# Reshaping a minibinder for a PIN domain nuclease

The starting design is a helical minibinder of 94 residues that rests its second and third helices against the target, a PIN domain nuclease from a Spirosomataceae toxin-antitoxin system.

Target sequence: MAYLLDTHVVLWALDEENRLSEKSKSIISDPNSPCSVSIISFFEIAIKKKIGKLELSKSISEYIQELERIGITILPISDTALNCYEIIPYISGHGDPFDRLILATAMSESLVVISADEKFEKYKDIVKILW

Starting design: SPSTPEELLRAADFLARTSDRIQAALDRIIARGNANNPNVRFLEMLLKLHGIFLRDFRRRVRRGDPSDFDSELRMLREVSAFIGAALEELIRQQ

In silico complex, binder last:
Amino acid sequence: MAYLLDTHVVLWALDEENRLSEKSKSIISDPNSPCSVSIISFFEIAIKKKIGKLELSKSISEYIQELERIGITILPISDTALNCYEIIPYISGHGDPFDRLILATAMSESLVVISADEKFEKYKDIVKILW
Amino acid sequence: SPSTPEELLRAADFLARTSDRIQAALDRIIARGNANNPNVRFLEMLLKLHGIFLRDFRRRVRRGDPSDFDSELRMLREVSAFIGAALEELIRQQ
């Protein structure tokens, strides 16, 4: 079973572990549970910090170094993920394009998404979501 | 006050034209034999992603979806600016 962490879960795992569910802590700390984060999460972080929608305690390079230290793989954006992005149904009037790309990556790579975001529950028929 | 749909679509059109100019400049760099440069390949991927975001944004604006489109537009502008800055760096290196 392989996992994809959404953007907030990555930040919580590194900065605010107490905000993780017990299930997500168990998965992230288990060396037998491969965990990944998309490179798009770091673009999301950079953009949202610039527009005042996200605060960081560390530089992006420090976050990347910590992810490497704990064995979380950073995934590139693939053409397959972009194709999946185009076919994911649009549900509700709210669509964060980064969240949709995270879902597309999970779909294309057969990954289980770890996320507390209630919006992802709407996609549980096409991507497995855990919290 | 929130932007009108017409203002949102005009802004999206501007970003799309900016992306077209960036792609044209990138194509010239590629024609000079730099097609396999990892930074060139990554920039092409970001342009493709930005185009997908803009197409989706326009569709939802035209459809009248309830969304914070002004916040989404600010994000799309910053993605465009990031791509533009990355292109300028590639040009300086050639």

On binder helix 2, F42 and L46 meet target F43, while I52 and F53 lie against target Y85. Binder K48 and R55 form salt bridges with target D79 and E86, respectively. On helix 3, E78 touches target I51 and V79 touches target I47.

All structures and binding effects described here are computed predictions, not measurements. Each candidate carries substitutions in the incumbent, the best binder so far, and is judged against it.

## V79T

Q: What happens when valine 79 on helix 3 becomes threonine?

A: The modelled interface improves, and V79T is kept. Threonine is similarly branched, with a hydroxyl replacing a methyl, and still touches target I47. Elsewhere, binder F53 gains target F98 and L101, while M45 loses target I77 and K48 loses its salt bridge. The benefit may come from this resettling.

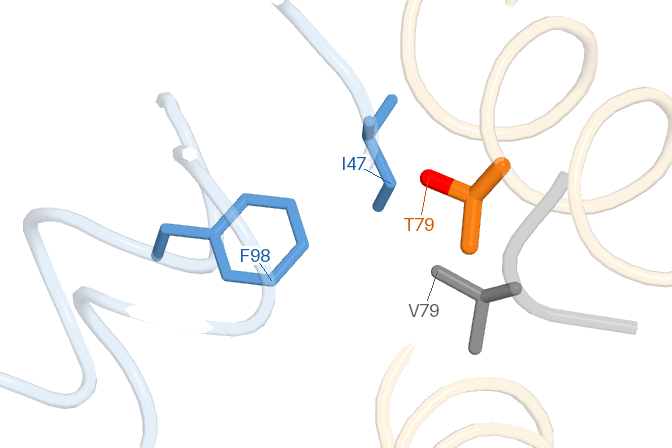
V79T beside target I47 and F98, with the old side chain gray, the new one orange and target residues blue. In every panel, a dashed line is a polar contact in that particular model; the text follows the consensus of the predictions, so the two can differ.

## E78N and F82M

Q: How does helix 3 fare with asparagine at 78 and methionine at 82?

A: This is a far poorer predicted binder, and the incumbent stays. In the incumbent, E78 touches target I51 and pairs with K53, while F82 covers target A46, I47 and K50. The candidate cannot be placed reliably. Losing the charge, the ring or both may unseat the helix.

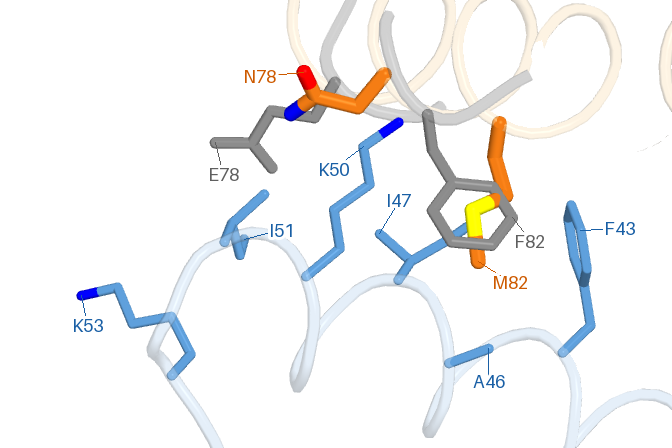
F82M and E78N with target F43, A46, I47, K50, I51 and K53.

## D27N and A81I

Q: What follows from D27N on helix 1 together with A81I on helix 3?

A: The result is a predicted gain, and both carry forward. One removes a negative charge and the other adds hydrophobic bulk. Neither position touches the target consistently before or after, so contacts do not explain the gain.

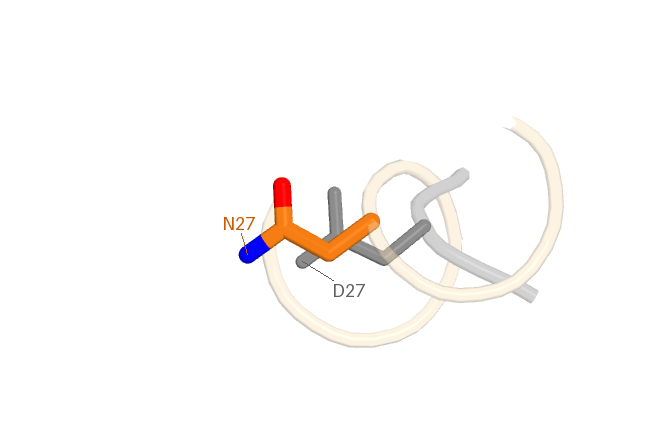
D27N, with no target residue near enough to draw.

## F42A

Q: What if phenylalanine 42 on helix 2 becomes alanine?

A: The candidate is a better predicted binder and becomes the incumbent. Alanine touches target F43, as the ring did. A methyl group seems sufficient here, perhaps because it lets the helix settle more comfortably against the target's aromatic side chain.

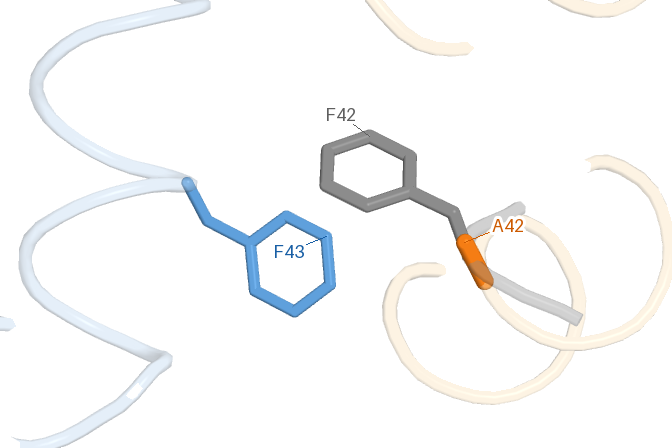
F42A beside target F43.

## I52G

Q: Farther along helix 2, what does glycine do in place of isoleucine 52?

A: It causes a large predicted loss and is dropped. Isoleucine nestles against target L82, Y85 and E86, whereas glycine holds no lasting contact. Binder M75 gains target F98, but the K48 salt bridge goes, and L49 and F53 lose target L101 and F98, respectively. Glycine probably leaves a gap and may also loosen the helix.

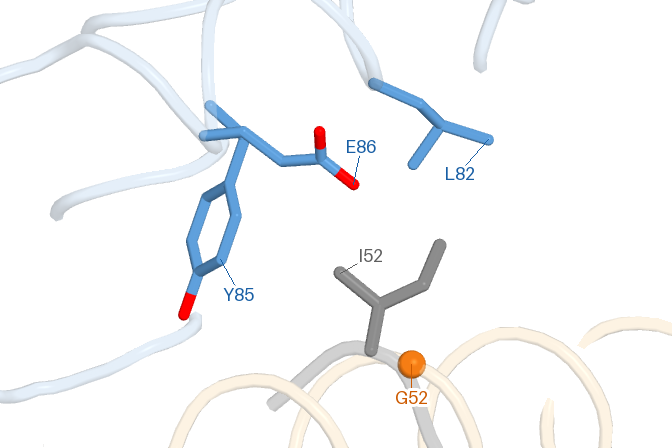
I52G with target L82, Y85 and E86.

## E78D

Q: Does it matter whether binder position 78 holds glutamate or aspartate?

A: E78D is predicted to be harmless but no better, so glutamate stays. The shorter acid still touches target I51 and forms the salt bridge with K53, suggesting some freedom in side-chain length.

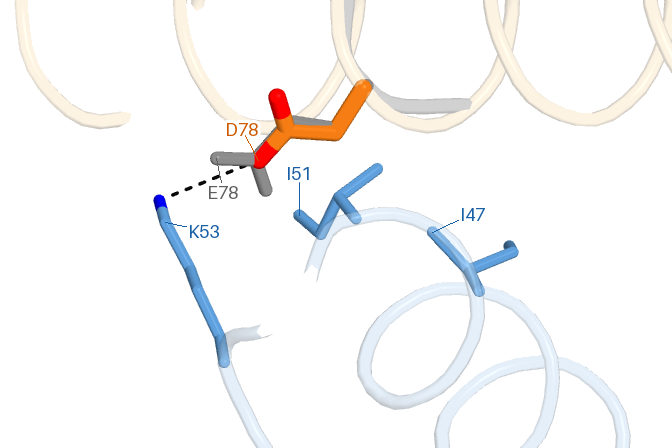
E78D with target I47, I51 and K53.

## R74E and M75P

Q: How does helix 3 respond to glutamate at 74 and proline at 75?

A: The modelled interface improves, and both substitutions join the incumbent. R74 only grazes the like-charged target K53, whereas E74 forms a salt bridge with it. P75 keeps methionine's contact with target P97 but not D96, and binder L49 loses target L101. Charge reversal is a plausible explanation, though its effect is not separated from the proline's.

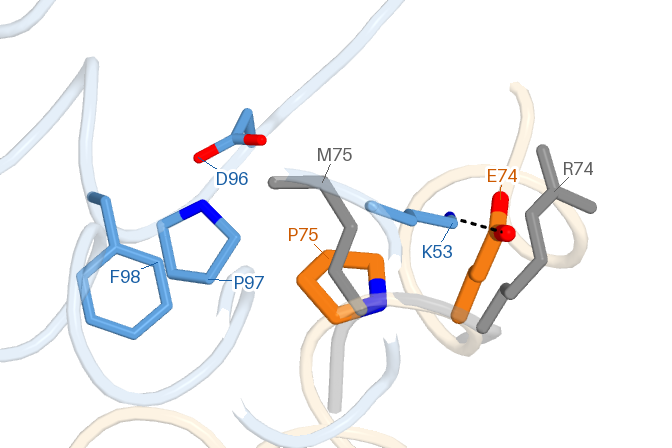
M75P and R74E with target K53, D96, P97 and F98.

## E72H and E78V

Q: What if glutamates 72 and 78 on helix 3 become histidine and valine?

A: The modelled interface deteriorates sharply, and neither is kept. H72 still touches target G95. V78 lies against target I47, K50 and I51 but cannot pair with K53. The binder shifts: A42, M45 and L49 leave target F43, while contacts form with target I40, I77 and L101. The missing charge is a likely contributor, as it may be with E78N.

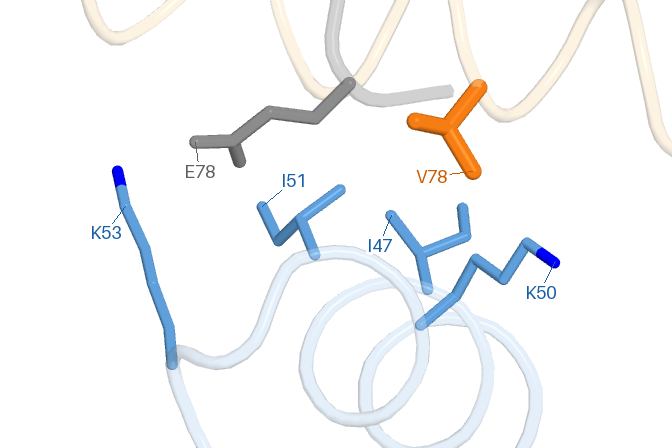
E78V with target I47, K50, I51 and K53.

## A42M and F53Y

Q: How does helix 2 fare with methionine at 42 and tyrosine at 53?

A: The pair is predicted to be very harmful and is discarded. M42 keeps alanine's contact with target F43. Y53 retains target Y85 and P97 but loses F98 and L101, and binder D56 loses target Y85. The added hydroxyl may suit this hydrophobic pocket poorly, although bulk at 42 could also matter.

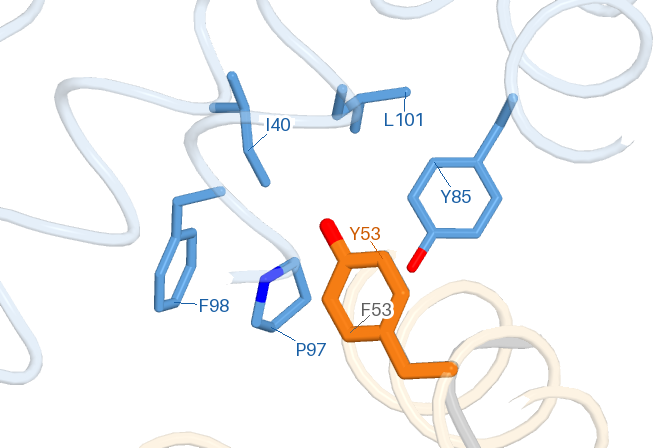
F53Y with target I40, Y85, P97, F98 and L101.

## E74Y and T79D

Q: What comes of tyrosine at 74 and aspartate at 79 on helix 3?

A: A large predicted loss leaves the incumbent in place. There, E74 pairs with target K53 and T79 touches target I47, but the candidate has no dependable placement. Removing a salt bridge and putting a charge beside a hydrophobic side chain could each be costly.

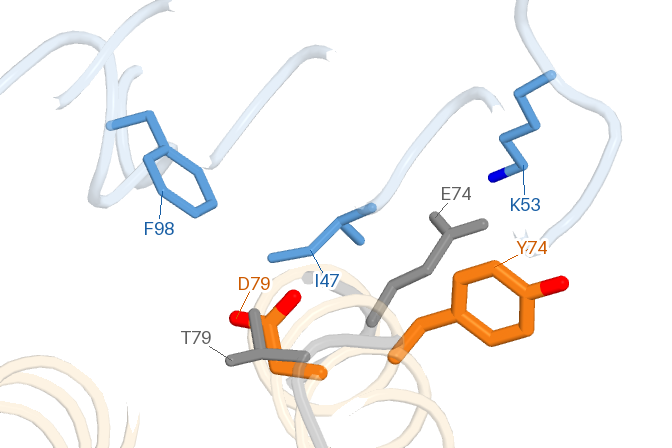
T79D and E74Y with target I47, K53 and F98.

## F53Y and E78D

Q: What happens when F53Y is paired with E78D instead?

A: This is a much poorer predicted binder and is set aside. D78 keeps target I51 and the K53 salt bridge, while Y53 again loses target F98 and L101. Since E78D is neutral in an earlier incumbent, suspicion falls on tyrosine, whose hydroxyl is costly to bury without a hydrogen-bond partner.

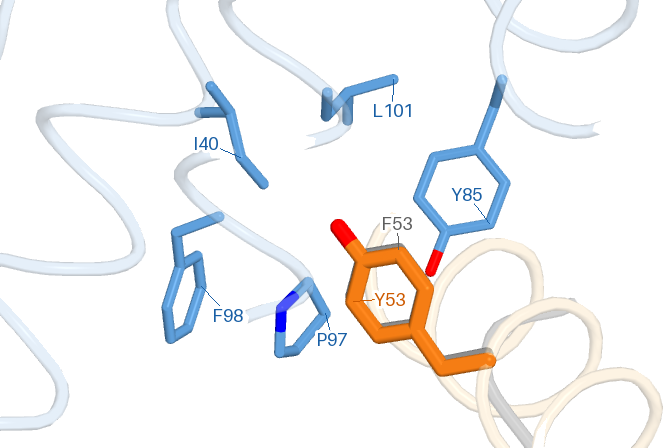
F53Y amid target I40, Y85, P97, F98 and L101.

## I52W and E72F

Q: What do aromatic residues do at binder positions 52 and 72, with I52W and E72F?

A: They bring a predicted loss and are not adopted. W52 keeps target L82 but trades Y85 for E86, and F72 touches target Y90 as well as G95. Binder R55 and E74 lose their salt bridges, L49 moves from target F43 to L101, and R60 approaches the like-charged target R100. Either bulky side chain may disturb the fit.

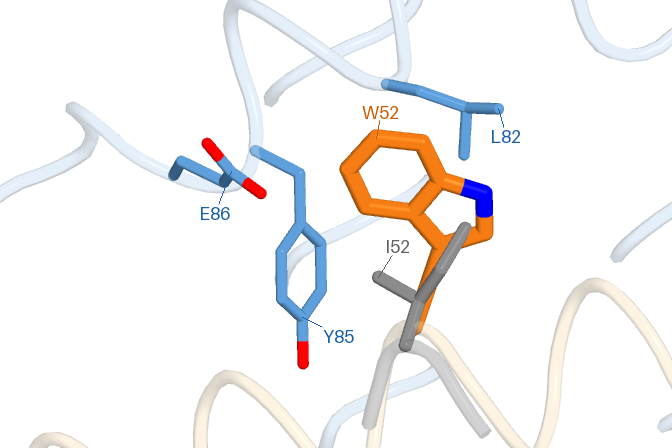
I52W with target L82, Y85 and E86.

## E78D alone

Q: How does E78D fare by itself, now that the binder carries E74 and P75?

A: Predicted binding is about the same, and the incumbent stays. Aspartate packs less against target K53 but preserves the salt bridge and the contact with target I51. This points to F53Y as the cause of the loss when the two are combined.

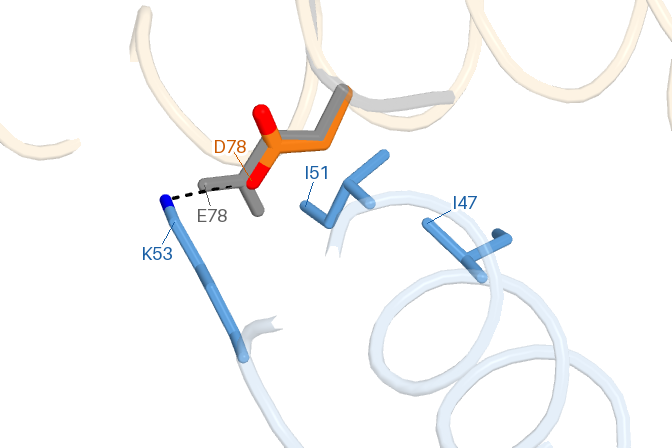
E78D beside target I47, I51 and K53.

## M45Q

Q: What if methionine 45 on helix 2 becomes glutamine?

A: The substitution is predicted to be harmless, but offers no advantage and is not kept. Glutamine touches target F43 as methionine does, and binder L49 regains target L101. The site seems to tolerate a polar side chain of similar length.

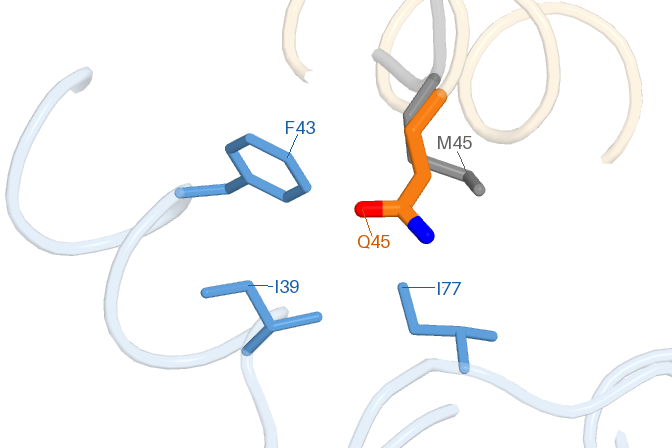
M45Q with target I39, F43 and I77.

## P66V and E74W

Q: What results from P66V in a binder loop and E74W on helix 3?

A: The modelled interface deteriorates, so both are dropped. P66 only brushes target Y90, and V66 only brushes Y90 and S92. W74 gives up the salt bridge to target K53 without finding a stable contact, and binder L49 loses target F43. The lost charge pair may be responsible, though replacing proline could also loosen the loop.

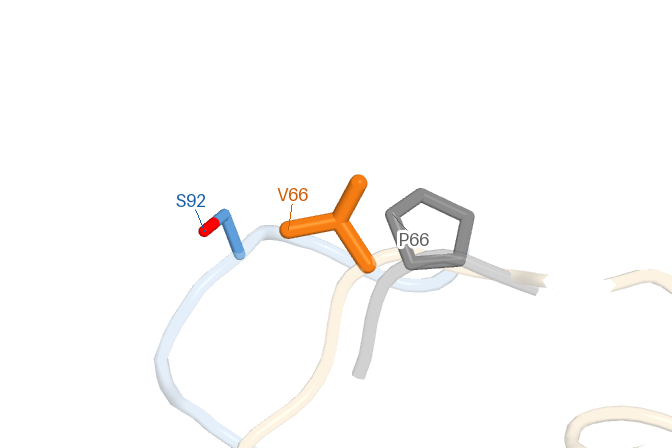
P66V near target S92.

## L49V and I52V

Q: How does helix 2 respond to valine at both 49 and 52?

A: The pair is predicted to be helpful and enters the incumbent. V49 keeps target I77 but releases F43. V52 keeps target L82 and Y85 and adds E86, while binder M45 regains target I77. Compact hydrophobic side chains may seat the helix more snugly, but neither substitution can be credited alone.

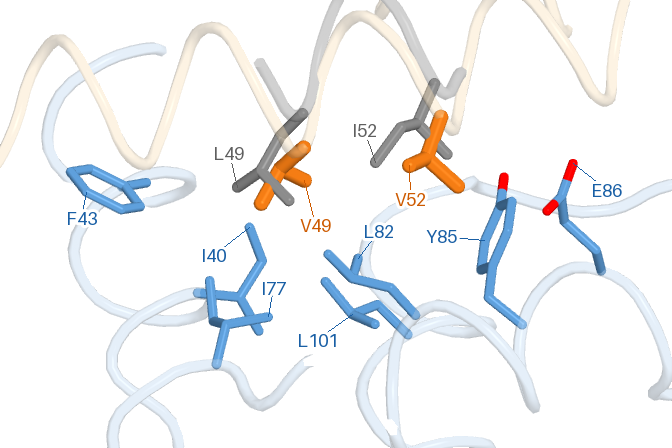
L49V and I52V with target I40, F43, I77, L82, Y85, E86 and L101.

## E72A

Q: What does alanine do in place of glutamate 72 on helix 3?

A: Predicted binding is essentially unchanged, and E72 stays. Either residue touches target G95, so the acid seems dispensable. Binder D56 gains a salt bridge to target R100, while R60 hydrogen-bonds to the backbone of target I88 but also nears the positive R100. These effects may offset one another.

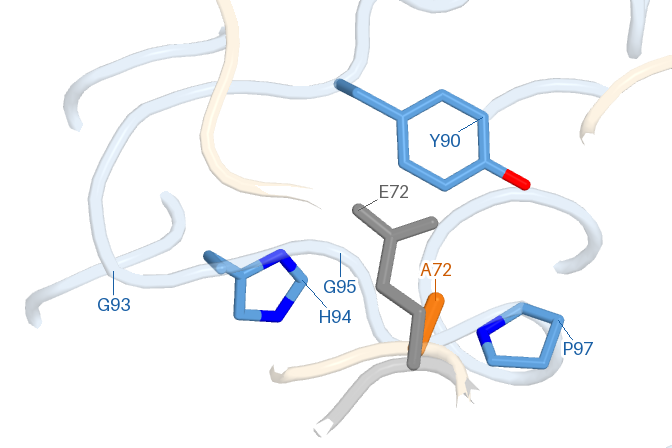
E72A with target Y90, G93, H94, G95 and P97.

## F53W and D56L

Q: What if helix 2 takes tryptophan at 53 and leucine at 56?

A: The candidate is a comparable predicted binder, and the incumbent remains. W53 keeps target Y85, P97 and F98, exchanging L101 for I40. L56 touches target E86 as well as Y85. Binder V49 gains target L101, but V52 loses target Y85 and E86, and R59 loses its hydrogen bond to the E86 backbone. Tolerance of tryptophan suggests that tyrosine's difficulty is its hydroxyl more than its size.

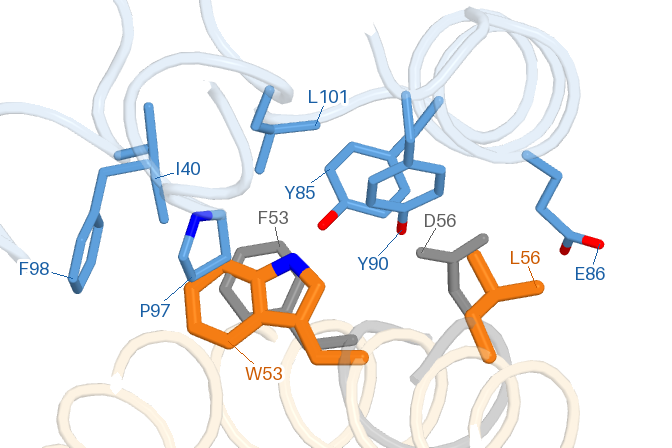
F53W and D56L with target I40, Y85, E86, Y90, P97, F98 and L101.

## V52G and F82R

Q: What follows from V52G on helix 2 together with F82R on helix 3?

A: The predicted loss is large, and neither is kept. In the incumbent, V52 meets target L82, Y85 and E86, and F82 covers target A46, I47 and K50. No trustworthy arrangement emerges for the candidate. Glycine alone is very harmful in an earlier prediction, and arginine might add repulsion from target K50.

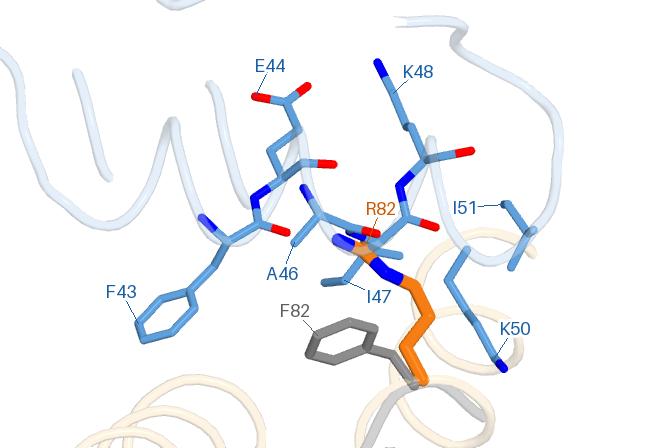
F82R laid onto the earlier design's pose, with target F43, E44, A46, I47, K48, K50 and I51.

## The final design

The overall best design is the L49V and I52V candidate, which also carries D27N, F42A, R74E, M75P, V79T and A81I. It is a far better predicted binder than the start, and its interface is modelled with confidence.

Final design: SPSTPEELLRAADFLARTSDRIQAALNRIIARGNANNPNVRALEMLLKVHGVFLRDFRRRVRRGDPSDFDSELEPLRETSIFIGAALEELIRQQ

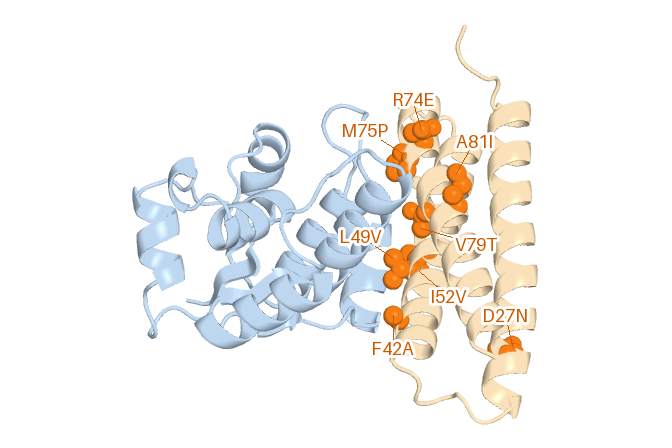
The whole final complex, with the target pale blue, the binder pale orange and side chains that differ from the start as orange spheres.

## What this target wants from a binder

Along binder helix 2, the predictions favor compact hydrophobic side chains: alanine at 42 against target F43, and the valine pair at 49 and 52 against target I77, L82 and Y85. Position 53 suits an aromatic ring that reaches target F98, with phenylalanine retained and tryptophan tolerated alongside D56L. Around this core, binder K48 pairs with target D79, and R55 and R59 with target E86, although these positions are never varied.

Along helix 3, the predictions favor acids at 74 and 78 near target K53, with either glutamate or aspartate serving at 78. The evidence for 74 is less direct, since its salt bridge is not among the final contacts. Threonine suits 79 against target I47, while P75 rests on target P97 and F82 covers target A46, I47 and K50. Binder positions 45 and 72 allow some latitude, accepting glutamine and alanine, respectively.

The predictions argue most clearly against glycine at 52 and tyrosine at 53. Tryptophan at 52, removal of the acid at 74 or 78, aspartate at 79 and replacement of the ring at 82 also look worth avoiding, though each is seen only alongside another substitution.